# Shaping a minibinder against a Flavobacterium lumazine-binding protein

An aspartate lay among leucines and a phenylalanine on the surface of the target, a lumazine-binding protein from Flavobacterium. In the starting design, a 74-residue minibinder, an arginine reached in to pair with it. All structures and outcomes here were computed, and none was tested at the bench.

Target sequence: MKKFLLILVLLLSANSHAQNQDIQVVIENFFEAFHAKDTTKLKVLCDDTMILQSIAENVEGNKLSNEKPQVFFKSIASIPAEVKFQEKILSYSIQVDGSMAHAWTPYEFYVNGKLSHKGVNAFTLFNKDNTWKIVHLIDTRRK

Starting binder: MSLFEEAKEKIKDDDTKEEIYDAIEDNLGHGRSDFLITASAFSAAVKKASGKKGEFLDEMEKAYEEYEKLAEEQ

Each round edited the working design, the best so far, and only edits predicted to improve binding were kept.

## The third helix and its neighbors

The first round changed glycine 29 to arginine and leucine 36 to glutamate, which on this prediction would make binding far weaker. No reliable pose emerged. Loop residue Gly29 had only grazed the target, while Leu36, in the third helix, had nestled against target Phe34, Phe72 and Phe85. Burying a charge there was probably costly, though neither edit was tested alone.

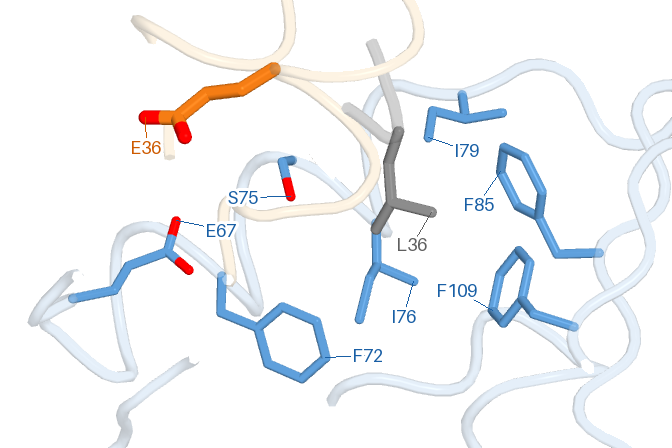
Leucine 36 to glutamate near target Phe72 and Phe85, with the variant laid onto the earlier pose (old side chain gray, new orange, target blue). Here and below, any dashes link polar atoms that lie close in one sampled model; the discussion ignores those that don't recur across predictions.

The binder carrying glutamate 25 to asparagine and serine 33 to glycine was predicted to outperform the working design by a wide margin. In the second helix, Asn25 retained the packing on target Ser116 and Lys143 and added hydrogen bonds to the side chain and backbone of Ser116. Gly33 gave up the serine's side-chain bonds to target Glu67 and Ser75 but kept the backbone bond to Glu67. Both edits were carried forward, their separate contributions unknown.

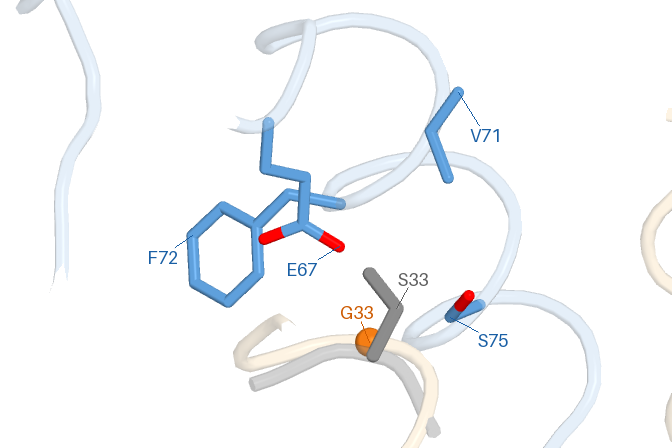
Serine 33 to glycine, with target Glu67, Phe72 and Ser75.

With asparagine 25 to glutamine and glutamate 59 to leucine applied, predicted binding fell sharply. The longer amide lost the bonds to target Ser116, and binder Tyr21 lost its hold on target Lys114, suggesting that reach mattered. Position 59, in the fourth helix, made no lasting contact either way.

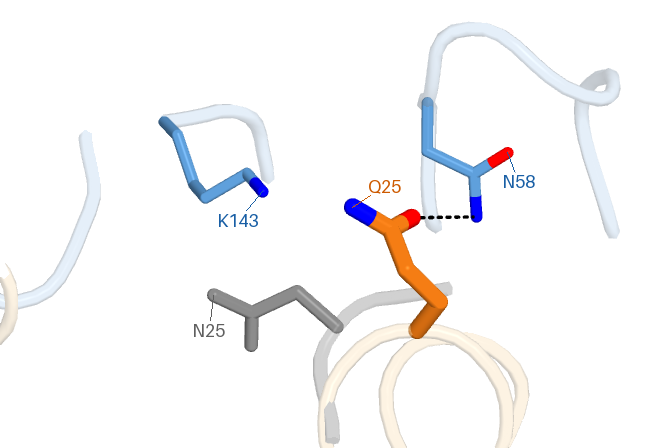
Asparagine 25 to glutamine near target Asn58 and Lys143, with the old binder laid onto the new pose.

When tyrosine 21 to phenylalanine was modeled, the complex was stabilized. This second-helix ring gave up a hydrogen bond to the backbone of target Lys114, stayed against Lys114, Leu115 and Ser116, and gained Val111. Nonpolar packing apparently outweighed the hydroxyl, and Phe21 joined the working design.

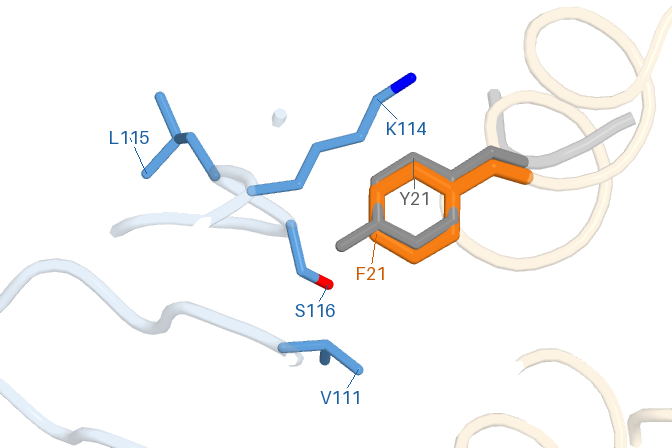
Tyrosine 21 to phenylalanine, with target Val111, Lys114, Leu115 and Ser116.

Changing aspartate 34 to leucine was expected to weaken binding greatly. This third-helix position went from brushing target Glu67 to bonding with it through the backbone. Despite that and other new polar contacts, binder Phe21 left target Val111, Lys114 and Leu115, perhaps the greater loss.

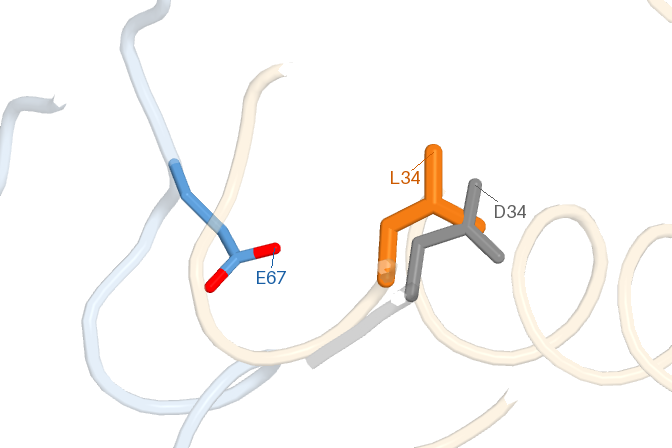
Aspartate 34 to leucine beside target Glu67.

A variant with isoleucine 37 to phenylalanine and glutamate 72 to lysine fell far short of the working design in predicted binding. Binder Ile37 had rested on target Ser75, but the ring found no stable contact, and binder Phe21 again lost most of its packing. Binder position 72 had no steady partner before or after.

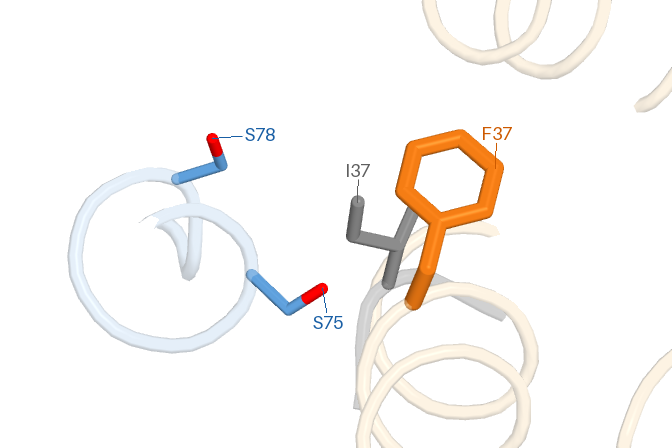
Isoleucine 37 to phenylalanine, with target Ser75 and Ser78.

After aspartate 22 to glutamate and alanine 39 to methionine, computed binding dropped steeply. The longer acid lost the salt bridge to target Lys143. In the third helix, Met39 still touched target Val111 but traded Phe85 for Val83. Either side chain may have been too long.

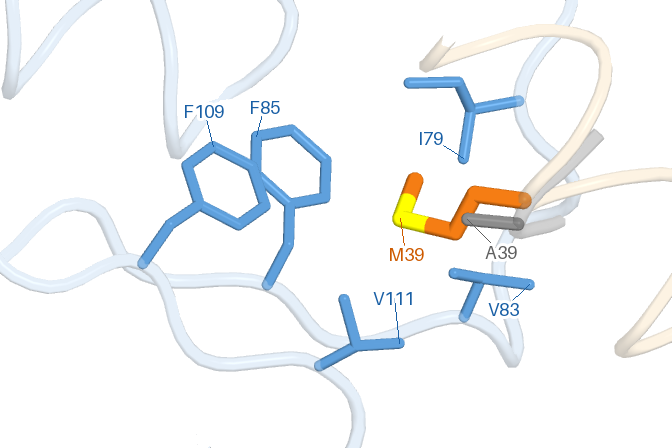
Alanine 39 to methionine, with target Val83, Phe85 and Val111.

Modeled alone, isoleucine 37 to phenylalanine greatly destabilized the complex. The ring scarcely reached target Ser75, and binder Gln74 slipped off target Ala77. This edit was therefore sufficient for a large predicted loss, perhaps because a flat ring could not sit where the branched chain had.

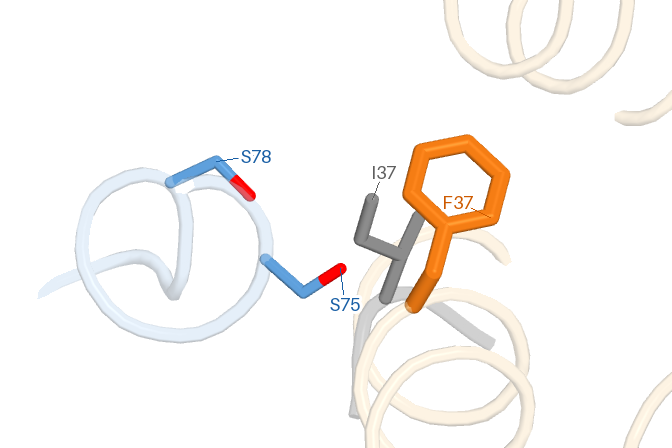
Isoleucine 37 to phenylalanine as a single edit, with target Ser75 and Ser78.

## The target's strands and the binder's loop

On the next prediction, phenylalanine 35 to asparagine would make binding much weaker. The third-helix ring had lain against target Phe109 and His117, whereas the small amide touched Arg141 instead. Binder Leu28 also lost its backbone bond to that arginine. Aromatic packing seemed to anchor this region.

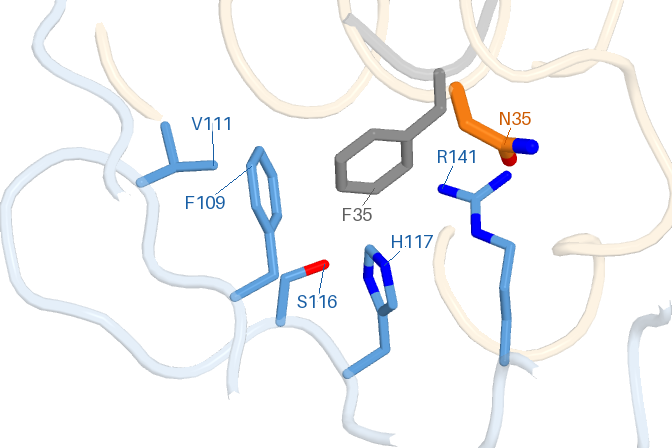
Phenylalanine 35 to asparagine, with target Phe109, His117 and Arg141.

The binder with histidine 30 to tyrosine and glutamine 74 to isoleucine was predicted to trail the working design badly. Loop residue 30 lost its backbone bond to target Arg141. At the binder's tip, isoleucine only skimmed target Lys74, where glutamine had packed on both Lys74 and Ala77. Either loss could have contributed.

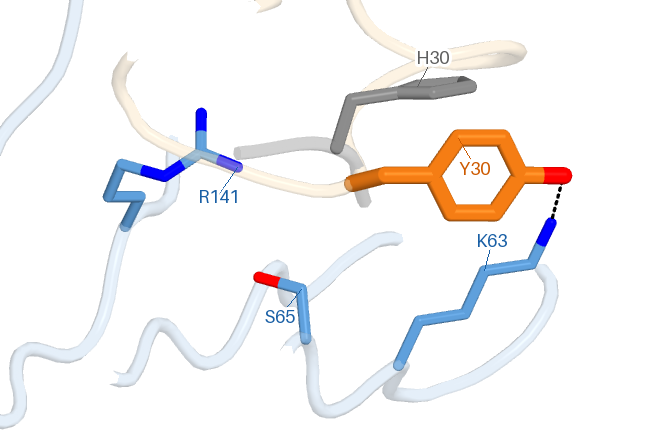
Histidine 30 to tyrosine, with target Lys63, Ser65 and Arg141.

Applying phenylalanine 35 to arginine sent predicted binding far down. Like asparagine, arginine abandoned target Phe109 and His117, and it also brought a positive charge close to target Arg141. The shared loss of ring packing was the simplest explanation, with repulsion a possible extra cost.

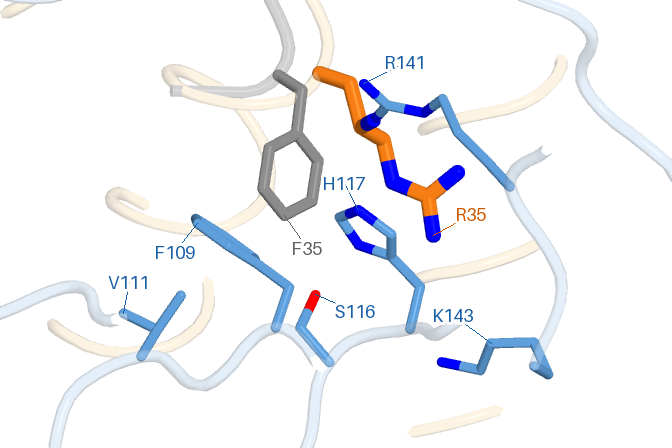
Phenylalanine 35 to arginine, with target Phe109, His117 and Arg141.

When phenylalanine 21 to histidine and serine 40 to glutamate were modeled together, the complex was severely destabilized. No trustworthy pose remained to inspect. Ser40, in the third helix, had fitted against target Ile79 and Val83, so both edits put more polar groups where there had been nonpolar partners.

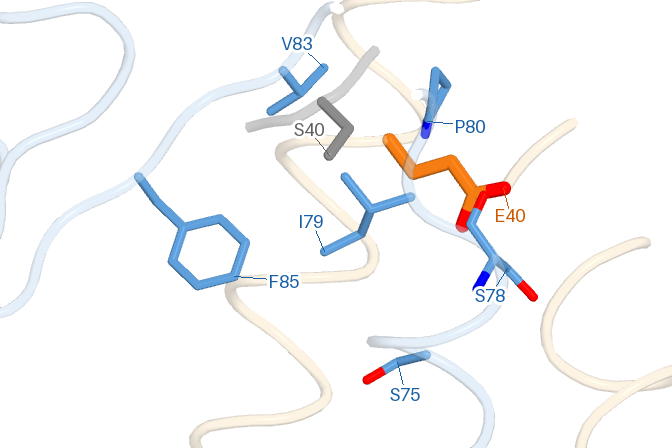
Serine 40 to glutamate, with target Ile79, Val83 and Phe85.

Pairing phenylalanine 21 to tyrosine with histidine 30 to glutamine was predicted to make binding far weaker. The restored tyrosine merely grazed target Ser116, and the backbone bond from position 30 moved from target Arg141 to Ser65. This agreed with the earlier preference for Phe21, although the loop edit may have contributed.

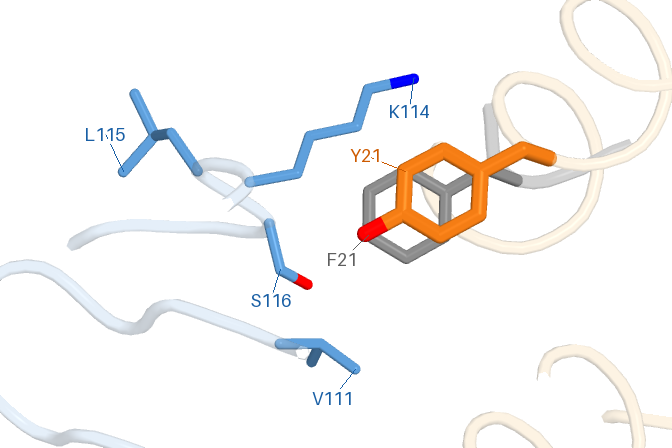
Phenylalanine 21 to tyrosine, with target Val111, Lys114, Leu115 and Ser116.

## The target's helical edge and the central site

The variant bearing isoleucine 37 to alanine greatly underperformed the working design in modeled binding. Alanine lost target Ser75, and the binder's fourth-helix Tyr67 and Leu70 let go of target Ser78. Since both larger and smaller replacements fared poorly, isoleucine's shape probably helped seat this edge.

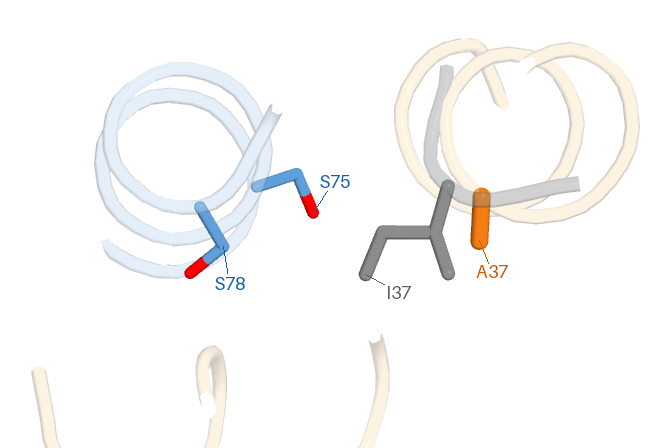
Isoleucine 37 to alanine, with target Ser75 and Ser78.

With glutamate 18 to alanine and leucine 28 to tyrosine, expected binding went down substantially. Position 18 stayed marginal to target Lys114. Loop residue Leu28 had packed on target His117 and Arg141 and bonded to the latter through its backbone, but tyrosine lay against Asn58 instead. That displacement was the likelier cause.

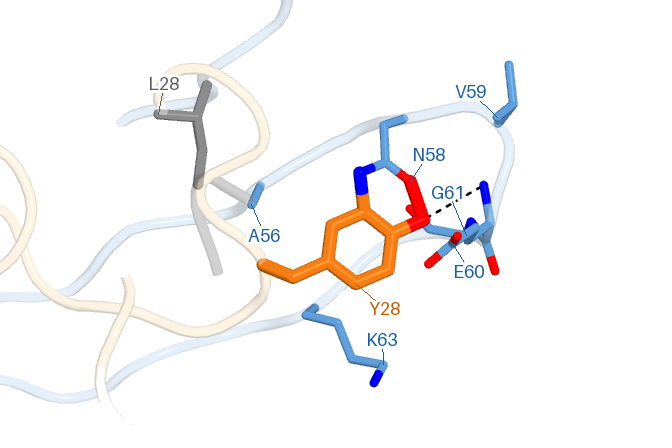
Leucine 28 to tyrosine near target Ala56, Asn58 and Lys63, with the old binder laid onto the new pose.

Modeling alanine 71 to valine destabilized the complex, though less severely. This fourth-helix position kept target Lys74 and added Ser75, but binder Tyr67 lost its bond to target Ser78, and binder Ser40 and Gln74 each lost some packing. The extra bulk may have nudged the surfaces apart.

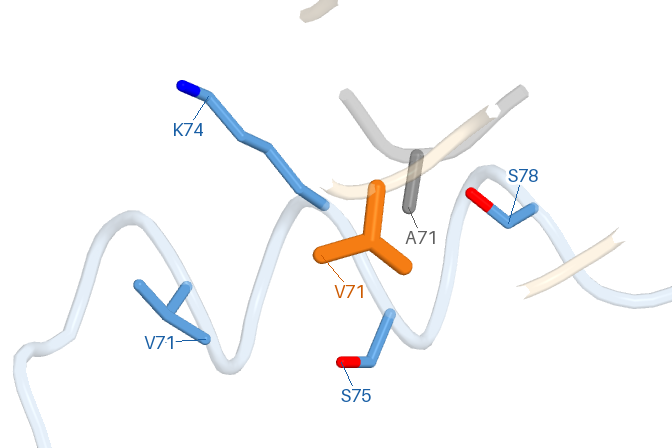
Alanine 71 to valine, with target Lys74, Ser75 and Ser78.

According to the prediction, serine 40 to phenylalanine would weaken binding drastically. The variant could not be placed with confidence. Although target Ile79 and Val83 offered nonpolar partners, there was probably too little room, an explanation that also fitted the glutamate variant.

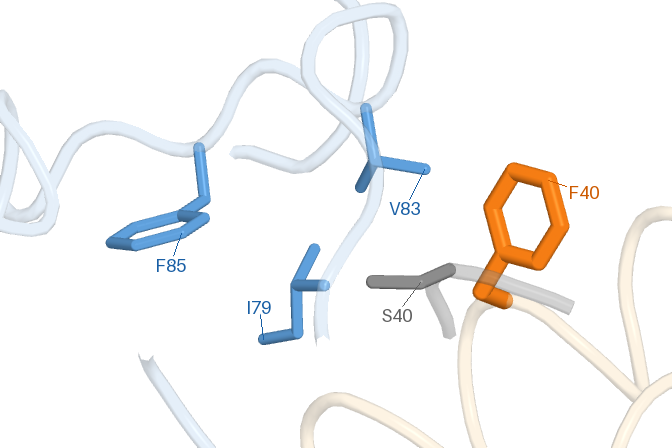
Serine 40 to phenylalanine, with target Ile79, Val83 and Phe85.

A binder carrying aspartate 26 to tyrosine and arginine 32 to tyrosine was predicted to bind far less well than the working design. Position 26 lost its salt bridge to target Lys143. Tyr32 still packed on target Leu52, Phe72 and Leu137, but replaced the salt bridge to Asp139 with a hydrogen bond. Binder Phe21 also shed most of its contacts. Lost charge pairing was a plausible cause, though the edits could not be separated.

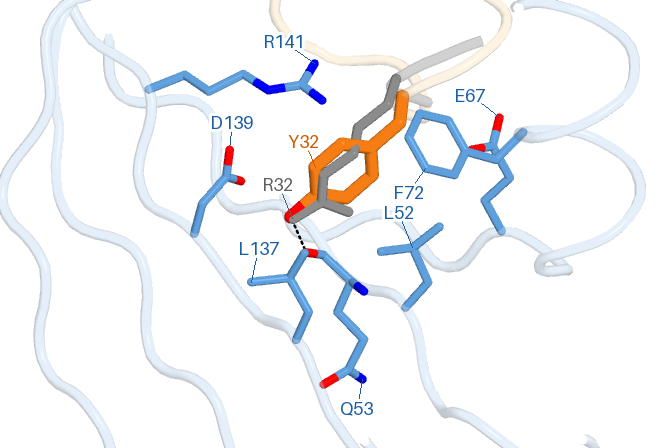
Arginine 32 to tyrosine, with target Leu52, Phe72, Leu137 and Asp139.

## What the target wanted

The best design combined tyrosine 21 to phenylalanine, glutamate 25 to asparagine and serine 33 to glycine. It had a confidently modeled interface and was predicted to bind far better than the start.

Final binder: MSLFEEAKEKIKDDDTKEEIFDAINDNLGHGRGDFLITASAFSAAVKKASGKKGEFLDEMEKAYEEYEKLAEEQ

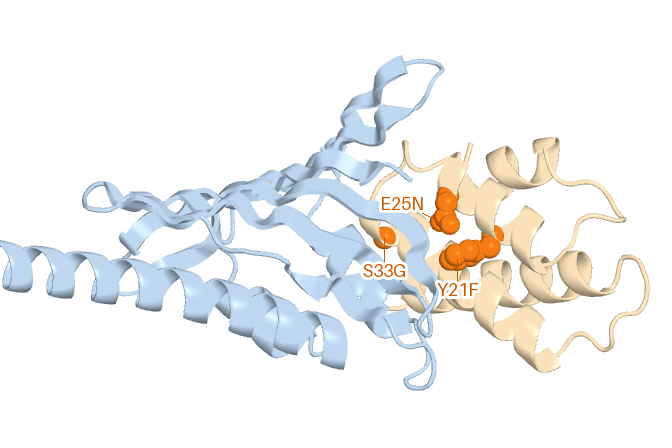
The whole final complex, with the target pale blue, the binder pale orange and the side chains that differ from the start as orange spheres.

The predictions favored a closely fitted third helix, with Phe35 against target Phe109 and His117, branched Ile37 on target Ser75, and a small residue at position 40. Single edits supported each of these, as they did Phe21 beside target Val111, Asp34 and a compact Ala71.

Paired edits gave less certain support to Leu36 among the target's phenylalanines, small residues at 33 and 39, and a loop whose Leu28 and His30 held target Arg141. The same held for the polar anchors: Arg32 with target Asp139, the short amide Asn25 with target Ser116, and Asp22 and Asp26 with target Lys143.

The predictions argued against adding bulk at snug positions, putting charge against nonpolar patches and giving up salt bridges. New contacts elsewhere did not make up for a dislodged Phe21 or Phe35.